# Mutations in a nanobody designed against a yippee-like protein

The target was a yippee-like protein from Streptophytina, and the sequence used may represent one domain of it. Its binding site comprised the N-terminal segment, exposed strands bearing aromatic and charged side chains, and neighbouring loops. The binder was a 116-residue nanobody (VHH).

Target sequence: MGRLYLIQLDGRIYSCRNCRSHLAQCDELVSKSFHCRHGKAYLFNTVVNVSVGPLEDRMMTTGKHTVADIFCNSCQQVVGWKYEVAFEKSQKYKEGKFILERAKMVDGDGSDSFPISDGDDE

Starting binder: EVQLQASGGGLVQAGGSLRLSCAASRSISSMTAVGWYRQAPGKQRELVASIFWNGRTLYPDSVKGRFAISRDNAENTVYLQMNSLKPEDTAVYYCNTPRRGSDAFWGQGTQVTVSS

Backbone model:
């Protein structure tokens, strides 16, 4: 039997757009240069308050990856994915890291907005 | 495209039990997860139980040990067994499944009222 524990983060954070559960600290951000189907995506070393779905293979512009969608624990919104395996050697730095889709996040707890933008990547 | 219908609510005395049903228009075995949520007047909607494709379940502390989620693939239905009910459990209860797009459609839900 699993327990839902929501971790409270401090400082500059990203939260779930739907339910405002904390998802990641800004200092865990690796890159803002990723994309998902519907916009920008950010790569993080660590995220909190999510569950990992089933593994699936995806062919991405940077080659084959094995990934799993991640879901907000509080509202079950799909918020991004976790990289499990990157098959191209140059892409291995992604393994174990998390994508959060920008459209699924708000800066802070939703009371402040500080735009952050960067180039493209996936 | 998938439709989920919550039912089974009603009036029950504190300490009582109630079982909610979430009937799906498509096979629930193809769903990554099904969650039960509740919303009381003036409060935000909260998750009270989730069951995942691999059988894993998840509960907040507020319902720990009192609520149990289960699924029946043959009946295409997810159940929420609610025991030791308290007046604080009074709310409209909804079931839903993870979605990739914008905010999920919640439907009407089913009212649970726990009298003291």
């Amino acid at each position: 039997m699993g327990r839902l524990y929501l971790i409270q983060l401090d400082g500059r954070i990203y939260s779930c757009r739907n339910c405002r559960s904390h998802l990641a600290q800004c200092d865990e951000l690796v890159s803002k240069s990723f994309h998902c189907r519907h916009g920008k995506a950010y790569l993080f070393n660590t995220v909190v308050n999510v569950s990992v779905g089933p593994l699936e293979d995806r062919m991405m512009t940077t080659g084959k990856h094995t990934v799993a969608d991640i879901f907000c624990n509080s509202c079950q919104q799909v918020v991004g994915w976790k990289y499990e395996v990157a098959f191209e050697k140059s892409q291995k730095y992604k393994e174990g890291k998390f994508i959060l889709e920008r459209a699924k996040m708000v800066d802070g707890d939703g009371s402040d907005s500080f735009p952050i933008s960067d180039g493209d990547d996936e | 495209e998938v439709q989920l219908q919550a039912s089974g609510g009603g009036l029950v005395q504190a300490g009582g039990s109630l079982r909610l049903s979430c009937a799906a228009s498509r096979s629930i075995s193809s769903m990554t997860a099904v969650g039960w949520y509740r919303q009381a007047p003036g409060k935000q909607r909260e998750l009270v139980a989730s069951i995942f494709w691999n059988g894993r379940t998840l509960y907040p502390d507020s319902v720990k040990g009192r609520f149990a989620i289960s699924r029946d693939n043959a009946e295409n239905t997810v159940y929420l067994q609610m025991n030791s009910l308290k007046p604080e459990d009074t709310a409209v209860y909804y079931c839903n499944t993870p979605r990739r797009g914008s905010d999920a459609f919640w439907g009407q839900g089913t009212q649970v009222t726990v009298s003291s």

All structures were computed, and each mutant's effect was inferred from the predicted interface rather than measured. Residues were numbered sequentially along each chain, not by an antibody scheme. Mutations were always in the binder. Each mutant was compared with the parent, the best design up to that point, and was discarded unless it improved on it.

In the starting model, binder CDR2 paired its backbone with target Gly2 and Leu4, while framework Asp61 formed a salt bridge with target Arg3. CDR1 and CDR3 met at target Phe71, and CDR3 continued past target Gln76–Val78 toward the acidic Glu56 and Asp69.

## The CDR2 backbone pairing and the surrounding contacts

p.Gly35Tyr + p.Arg99Ile was expected to lower affinity for the target sharply. The mutant could not be placed reliably on the site. In the parent, CDR1 Gly35 had grazed target Gln76, and CDR3 Arg99 had hydrogen-bonded to target Gln77 through its backbone. Isoleucine could in principle keep that bond, so crowding by the tyrosine ring was a plausible cause, though neither mutation was isolated.

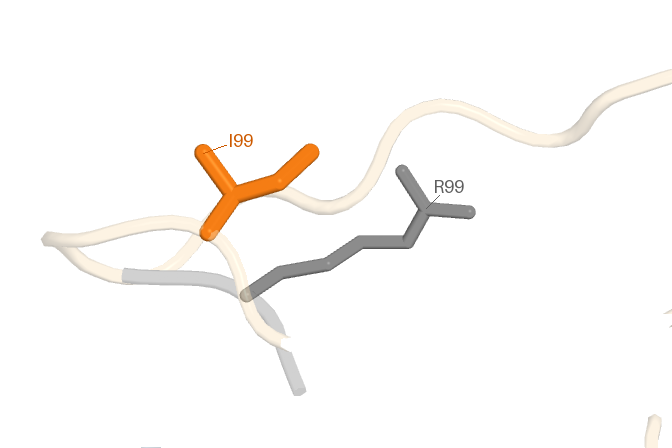
Binder p.Arg99Ile, with no target residue near enough to draw; close-ups show the old side chain in gray, the new one in orange and target residues in blue. The close-ups each come from a single predicted structure, whose polar contacts are dashed; some don't hold up in repeat predictions, and the text doesn't count them.

Against the parent, p.Arg56Leu + p.Leu58Tyr + p.Pro98Asp was predicted to give a much poorer binder. Its orientation was unresolved. In CDR2, Arg56 had hydrogen-bonded to target Ser51, which a leucine side chain cannot do, and Leu58 had nestled among target Gly2, Arg3, Leu4 and Asn73, where tyrosine may have been too large. CDR3 Pro98 had rested against target Phe71 and Gln76, so aspartate would have brought a charge to an aromatic surface.

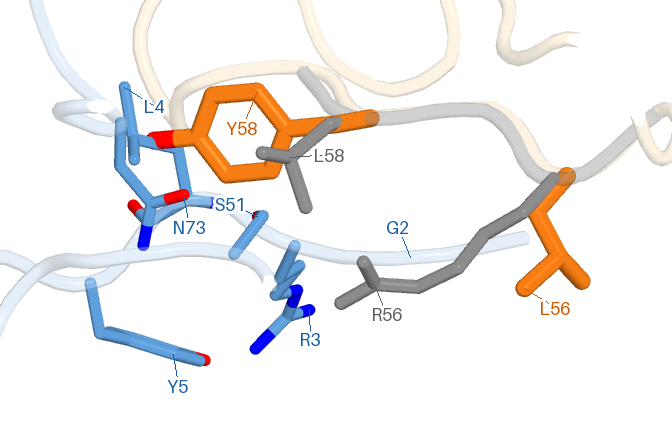
Binder p.Leu58Tyr and p.Arg56Leu, overlaid on the parent's pose, near target Gly2–Tyr5, Ser51 and Asn73.

With p.Leu58Phe + p.Arg100Asn, engagement of the target was predicted to be severely impaired. No dependable complex emerged. CDR3 Arg100 had formed salt bridges with target Glu56 and Asp69, despite the nearby positive charge of target Arg58, and had also contacted target Val78 and Lys104. Short, neutral asparagine could not supply those salt bridges, while phenylalanine added bulk beside the target's N-terminus.

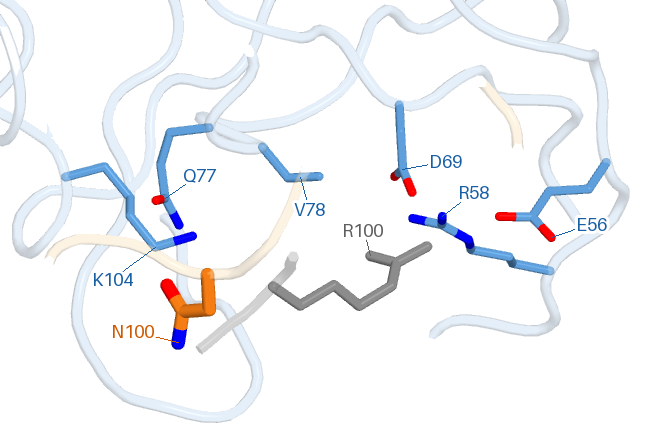
Binder p.Arg100Asn, overlaid on the parent's pose, among target Glu56, Arg58, Asp69, Val78 and Lys104.

The computed outcome of p.Leu58Ile + p.Tyr59Ala + p.Arg100Gly was strongly negative for binding. The binding mode was again uncertain. CDR2 Tyr59 had lain against target Met1 and shared backbone hydrogen bonds with target Gly2 and Leu4. Alanine could keep the backbone bonds but offered little surface, glycine removed the charge at binder position 100, and isoleucine reshaped position 58. Any of these could have contributed.

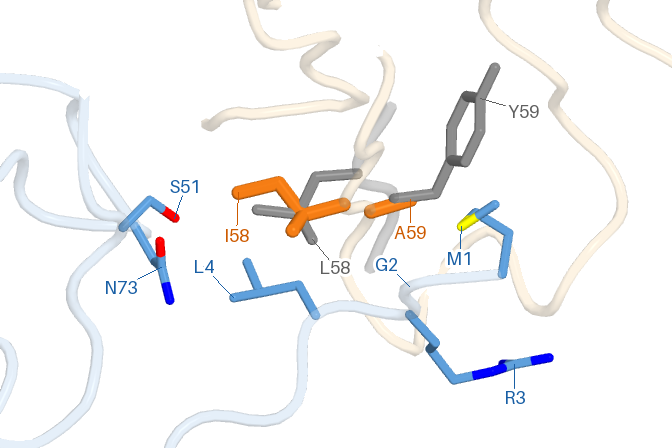
Binder p.Tyr59Ala and p.Leu58Ile beside target Met1–Leu4, Ser51 and Asn73.

p.Arg56Gln + p.Leu58Ile was expected to lower affinity. Although both mutations were fairly conservative, the model did not settle on a pose. Glutamine can donate hydrogen bonds but may have fallen short of target Ser51. Isoleucine branches closer to the backbone than leucine and may have fitted less well against target Gly2–Leu4.

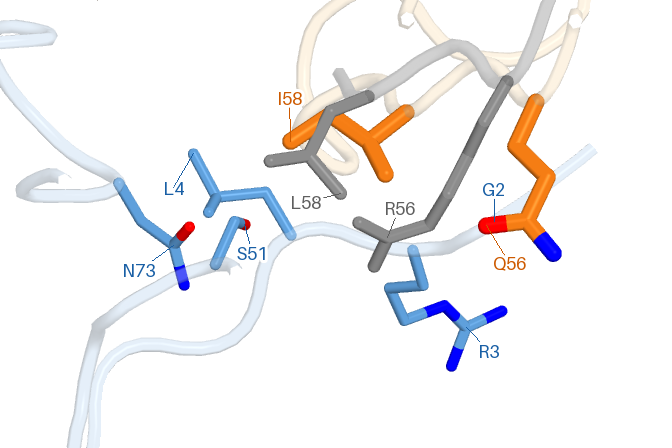
Binder p.Leu58Ile and p.Arg56Gln near target Gly2–Leu4, Ser51 and Asn73.

Relative to the parent, p.Thr57Ala + p.Leu58Val was predicted to make a far poorer binder. Its placement was unreliable. CDR2 Thr57 had paired with target Gly2, backbone to backbone. Alanine favors an extended backbone less than threonine does, and valine has less reach than leucine, so either might have loosened this edge of the interface.

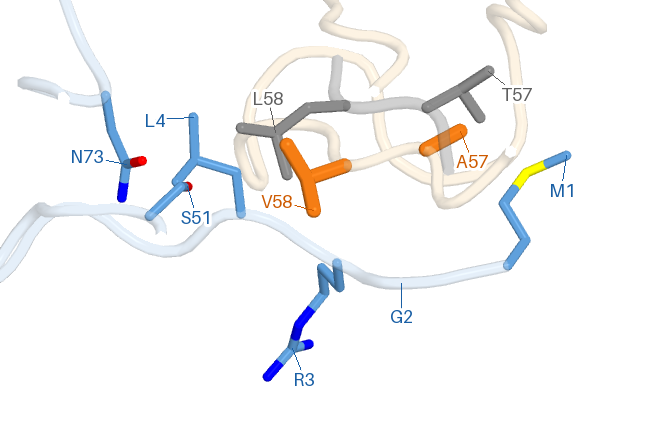
Binder p.Leu58Val and p.Thr57Ala near target Met1–Leu4, Ser51 and Asn73.

## Target Gln76 and the Phe71 patch

On taking up p.Gly35Ser + p.Ser50Val, the binder was likely to engage the target less well. No trustworthy pose was obtained. Both positions had faced target Gln76, with CDR2 Ser50 forming a hydrogen bond to it. Valine lacked the necessary hydroxyl, and the new serine at position 35 apparently did not compensate.

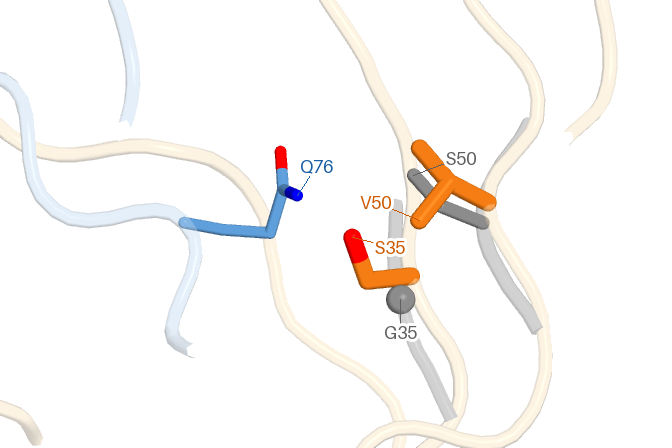
Binder p.Ser50Val and p.Gly35Ser beside target Gln76.

For p.Thr32Leu + p.Phe52Leu, the computed outcome was positive for binding, and this mutant became the parent. In CDR1, Thr32 had touched target Phe71, whereas Leu32 reached both Phe71 and target Pro54. In CDR2, Phe52 had leaned on target Ser51, whereas Leu52 met Phe71. Binder Trp53 also gained a hydrogen bond to the backbone of target Val52. The leucines probably gave the aromatic ring a better-fitting nonpolar cover, although their individual shares were unknown.

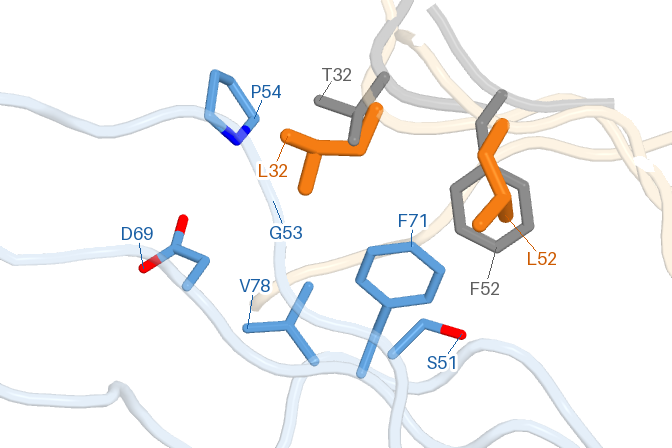
Binder p.Thr32Leu and p.Phe52Leu around target Phe71, Pro54 and Ser51.

## CDR3 and the target's Ser74–Val78 loop

p.Arg99Asp + p.Ala104Pro was expected to leave affinity about intact, so the parent was retained. The backbone of Arg99 had hydrogen-bonded to target Gln77 and Val78, but Asp99 only brushed them, and binder Gly101 lost its bond to Gln77. In CDR3, Ala104 had made no lasting contact, and Pro104 just reached Gln77. Proline may have stiffened the loop enough to offset the lost bonds.

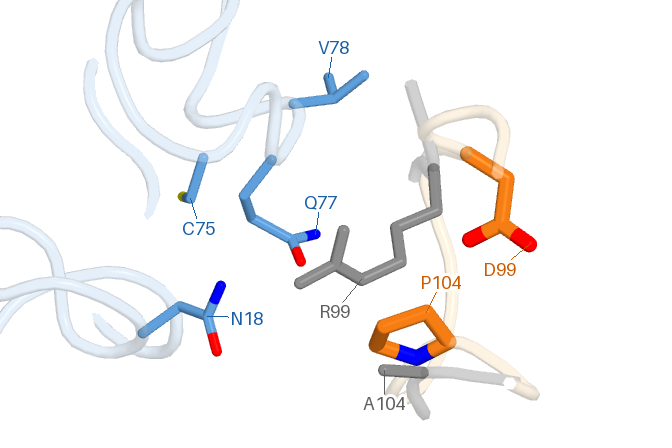
Binder p.Arg99Asp and p.Ala104Pro near target Asn18, Cys75, Gln77 and Val78.

Compared with the parent, p.Met31Phe + p.Asn54Asp + p.Arg99Asp was predicted to yield a much weaker binder. Neither CDR1 position 31 nor CDR2 position 54 contacted the target steadily, before or after mutation. Asp99 again gave up the backbone bonds, only skimming target Val78, and binder Gly101 lost its bond to target Gln77. Similar losses had been tolerated in the previous mutant, so the contacts did not explain the size of the decline.

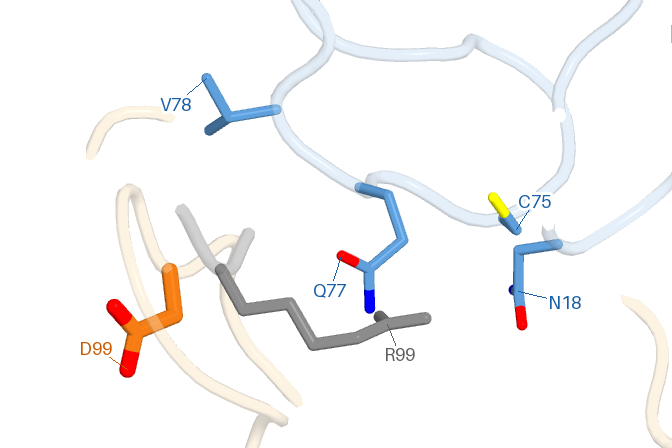
Binder p.Arg99Asp near target Asn18, Cys75, Gln77 and Val78.

With p.Asn54Asp + p.Arg99Asp + p.Ala104Pro, engagement was predicted to be enhanced, and this mutant became the parent. Asp99 retained only slight contact with target Val78, but Pro104 now sat against target Gln77. Binder Tyr37, in the framework, gained contact with target Ser74 and a hydrogen bond to its backbone, and CDR3 Asn96 bonded to the backbone of target Cys75. In exchange, Tyr37 moved off target Gln76, and binder Arg100 lost its contacts with target Val78 and Lys104.

Only p.Asn54Asp separated this mutant from the neutral p.Arg99Asp + p.Ala104Pro, so it accounted for the predicted gain in that background. Because Asp54 made no steady target contact, its effect was presumably indirect, perhaps through charge or loop shape.

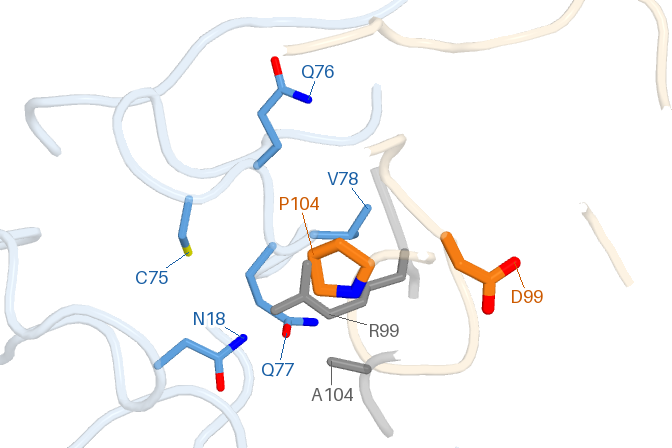
Binder p.Arg99Asp and p.Ala104Pro beside target Asn18 and Cys75–Val78.

The computed result for p.Gly35Asp + p.Pro98Ala + p.Gly101Ala was heavily negative for binding. The complex was poorly defined. Aspartate introduced a charge where Gly35 had lightly met target Gln76, and alanine removed the proline ring that had lain against target Phe71 and Gln76. The backbone of CDR3 Gly101, by now bonded to target His38, may have needed a conformation that alanine adopts less readily.

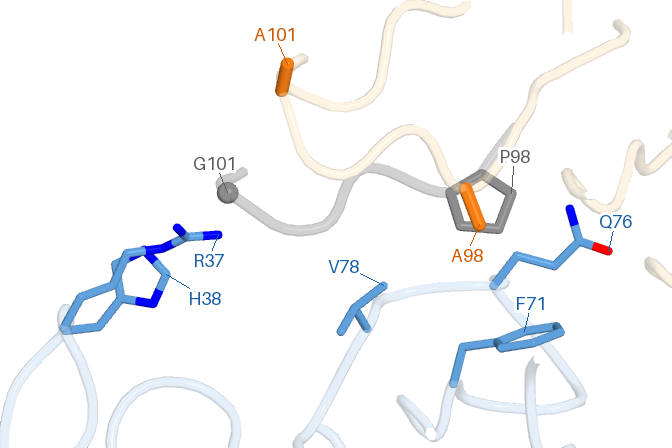
Binder p.Pro98Ala and p.Gly101Ala, overlaid on the parent's pose, near target His38, Phe71 and Gln76.

## The acidic patch and the adjoining CDR contacts

p.Leu58Phe + p.Tyr59Trp + p.Arg100Lys was expected to reduce affinity greatly. Leu58 had rested on target Gly2, whereas Phe58 only grazed Gly2 and Leu4. Trp59 kept the backbone pairing but lay against target Gly2 and Arg3 instead of Met1. Lys100 kept the salt bridge to target Asp69 and reached target Val78 and Lys104, but lost Glu56 while remaining near the like-charged Arg58. Arginine's broad guanidinium group may have been better suited to spanning both acids. Binder Asn96 and Ser102 also lost their hydrogen bonds to target Cys75–Gln77, and a new bond from binder Tyr37 to target Gln76 did not appear to make up for this.

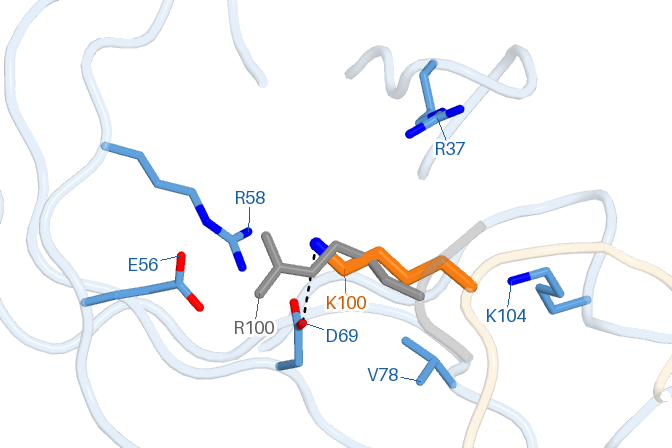
Binder p.Arg100Lys among target Glu56, Arg58, Asp69, Val78 and Lys104.

Set against the parent, p.Asn96Tyr + p.Pro98Gln + p.Pro104Tyr was predicted to leave a far poorer binder. It found no well-supported position on the target. The compact amide of Asn96 had bonded to target Gln76 and the Cys75 backbone, a geometry that tyrosine was unlikely to reproduce. Replacing both prolines removed the rings lying against target Phe71, Gln76 and Gln77, and probably made CDR3 more flexible.

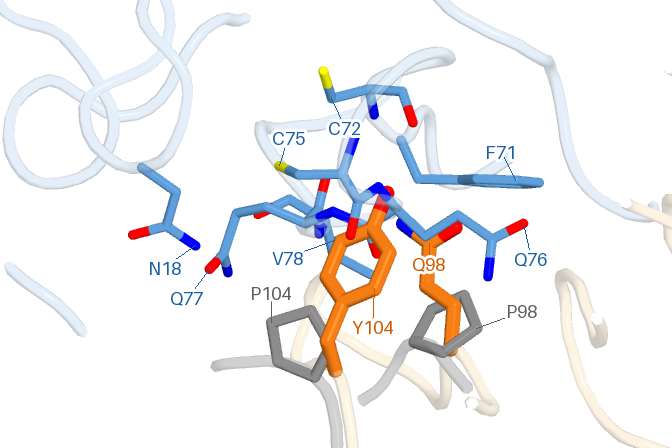
Binder p.Pro104Tyr and p.Pro98Gln, overlaid on the parent's pose, near target Asn18, Phe71 and Cys75–Val78.

If the binder carried p.Leu52Gln + p.Thr57Tyr + p.Pro98Tyr, its engagement was likely to be badly impaired. The predicted arrangement was uncertain. Leu52 and Pro98 had both covered target Phe71, where glutamine added polarity and tyrosine added bulk. Thr57 had bonded to target Gly2 through its backbone, leaving the effect of a larger side chain there unclear.

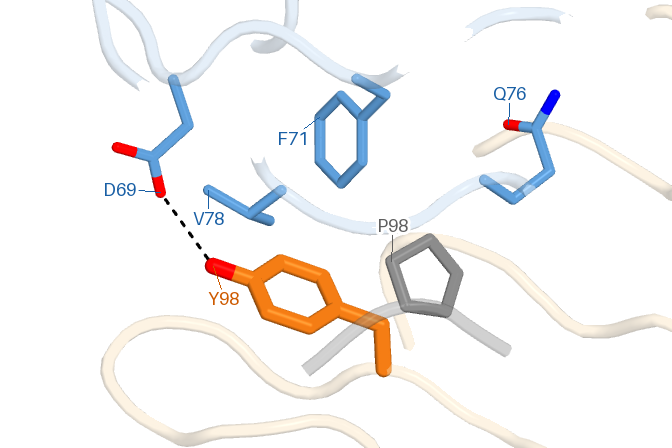
Binder p.Pro98Tyr beside target Asp69, Phe71, Gln76 and Val78.

Computed against the parent, p.Asp99Gln + p.Arg100Tyr was negative for binding. Whereas Asp99 had scarcely met target Val78, Gln99 made backbone hydrogen bonds along target Gln76–Val78. Tyr100 hydrogen-bonded to target Asp69 and lay against Val78, and both it and binder Gly101 bonded to target Gln77 through their backbones. However, the salt bridges to target Glu56 and Asp69 disappeared, along with the bonds from binder Tyr37 to target Ser74 and from binder Asn96 to target Cys75 and Gln76. These losses seemed to outweigh the added backbone bonding.

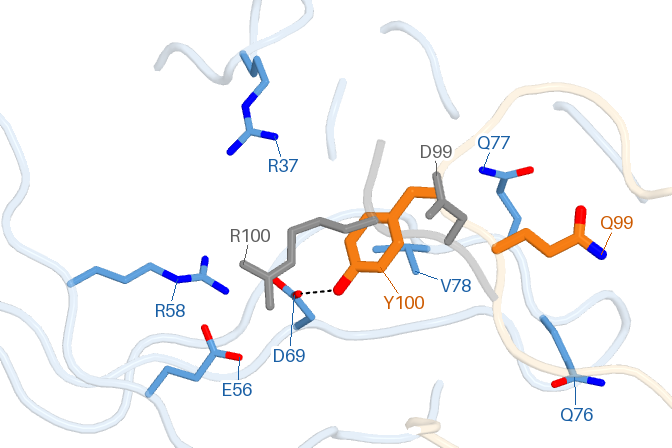
Binder p.Arg100Tyr and p.Asp99Gln near target Glu56, Arg58, Asp69 and Gln76–Val78.

## Side chains facing target Phe71 and Gln76

p.Leu32Glu + p.Ala33Tyr + p.Trp53Met was expected to lower affinity substantially. The model offered no credible docking. Glutamate placed a charge where Leu32 had covered target Pro54 and Phe71, and tyrosine may have overfilled the space between CDR1 Ala33 and Phe71. Methionine lacked both the flat ring that Trp53 had laid over target Gly53 and Pro54 and the donor for its bond to the target Val52 backbone.

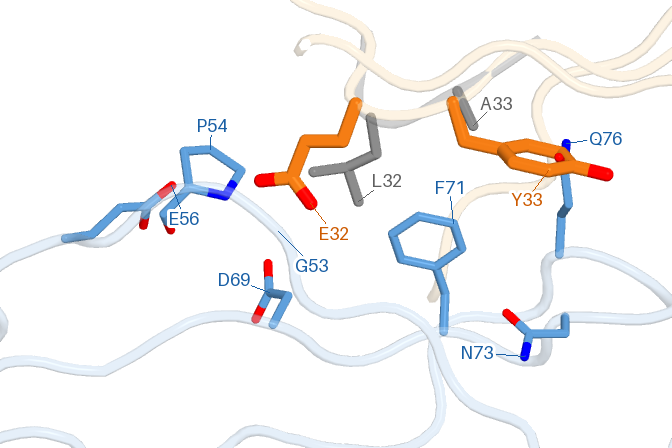
Binder p.Ala33Tyr and p.Leu32Glu, overlaid on the parent's pose, near target Gly53, Pro54, Glu56 and Phe71.

Against the parent, p.Ser50Ala + p.Pro104Leu was predicted to give a much poorer binder. Ala50 lost the hydrogen bond to target Gln76 and made only glancing contact, while Leu104 lay against target Cys75 instead of Gln77. Binder Tyr37 lost its hold on target Ser74, and binder Asn96 its bond to the Cys75 backbone. These contacts had first appeared in a mutant carrying Pro104, suggesting that the proline helped position the loop, although the missing hydroxyl could equally have mattered.

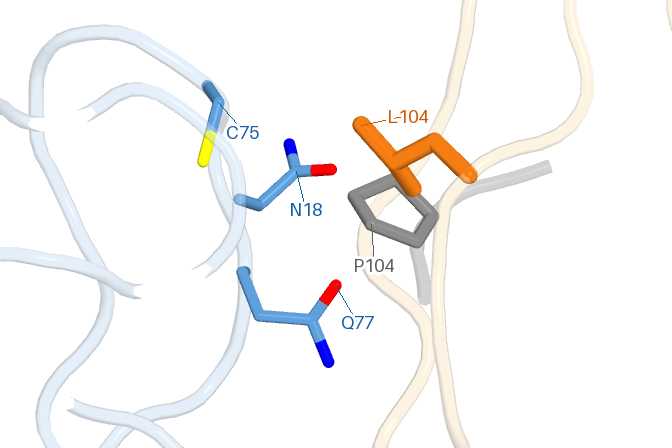
Binder p.Pro104Leu near target Asn18, Cys75 and Gln77, with the parent overlaid on the mutant's pose.

With p.Leu58Ile + p.Pro98Ile + p.Pro104Leu, engagement was predicted to be greatly impaired. The pose could not be established. Leu58 had contacted target Gly2, Pro98 target Phe71 and Gln76, and Pro104 target Gln77. All the replacements were nonpolar, which suggested that shape and backbone constraint mattered here beyond hydrophobicity alone.

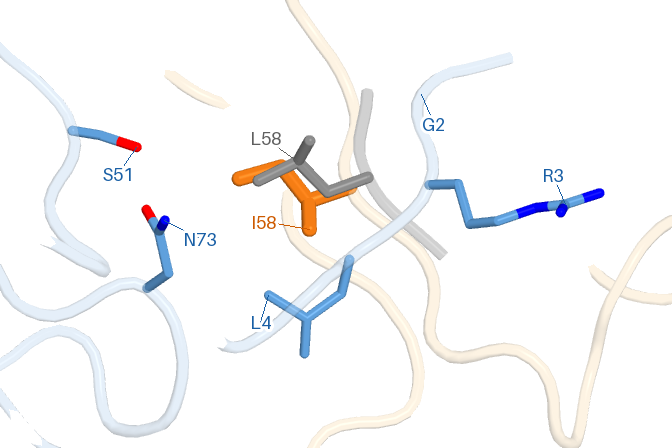
Binder p.Leu58Ile near target Gly2–Leu4, Ser51 and Asn73.

## The resulting interface

The best design carried p.Thr32Leu + p.Phe52Leu + p.Asn54Asp + p.Arg99Asp + p.Ala104Pro. It was predicted to bind far better than the starting nanobody, and its interface was modelled with moderate confidence.

Final binder: EVQLQASGGGLVQAGGSLRLSCAASRSISSMLAVGWYRQAPGKQRELVASILWDGRTLYPDSVKGRFAISRDNAENTVYLQMNSLKPEDTAVYYCNTPDRGSDPFWGQGTQVTVSS

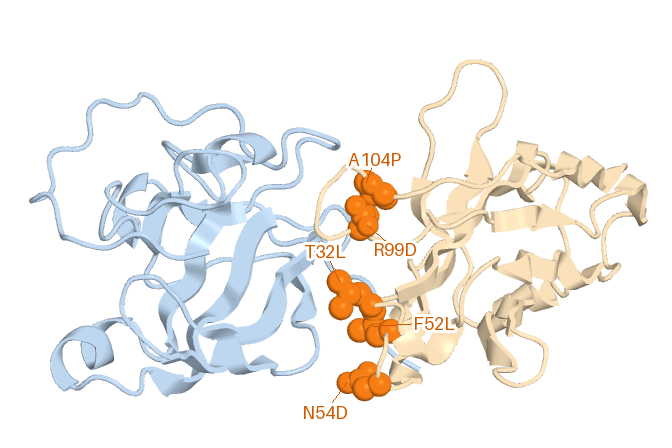
The final complex, with the target in pale blue, the binder in pale orange and side chains that differ from the start as orange spheres.

Because every mutant combined several mutations, most preferences at single positions remained inferences. The predictions favored a close nonpolar cover for target Phe71, supplied by binder Leu32, Ala33, Leu52 and Pro98, with Trp53 over target Gly53 and Pro54. At the target's N-terminus, they favored backbone pairing through binder Thr57 and Tyr59, with leucine between them and Asp61 opposite target Arg3.

Along target Ser74–Gln77, the favored arrangement used binder Tyr37, Ser50 and Asn96 for hydrogen bonding and Pro104 for a rigid contact. Arginine at binder position 100 was preferred for bridging target Glu56 and Asp69. Binder Asp54 helped in the presence of Asp99 and Pro104, although neither aspartate made substantial target contact.

The predictions argued against combinations that put charge, polarity or large rings against target Phe71, enlarged binder Gly35, removed the Ser50 hydroxyl, or replaced binder Leu58, Arg100 or either CDR3 proline.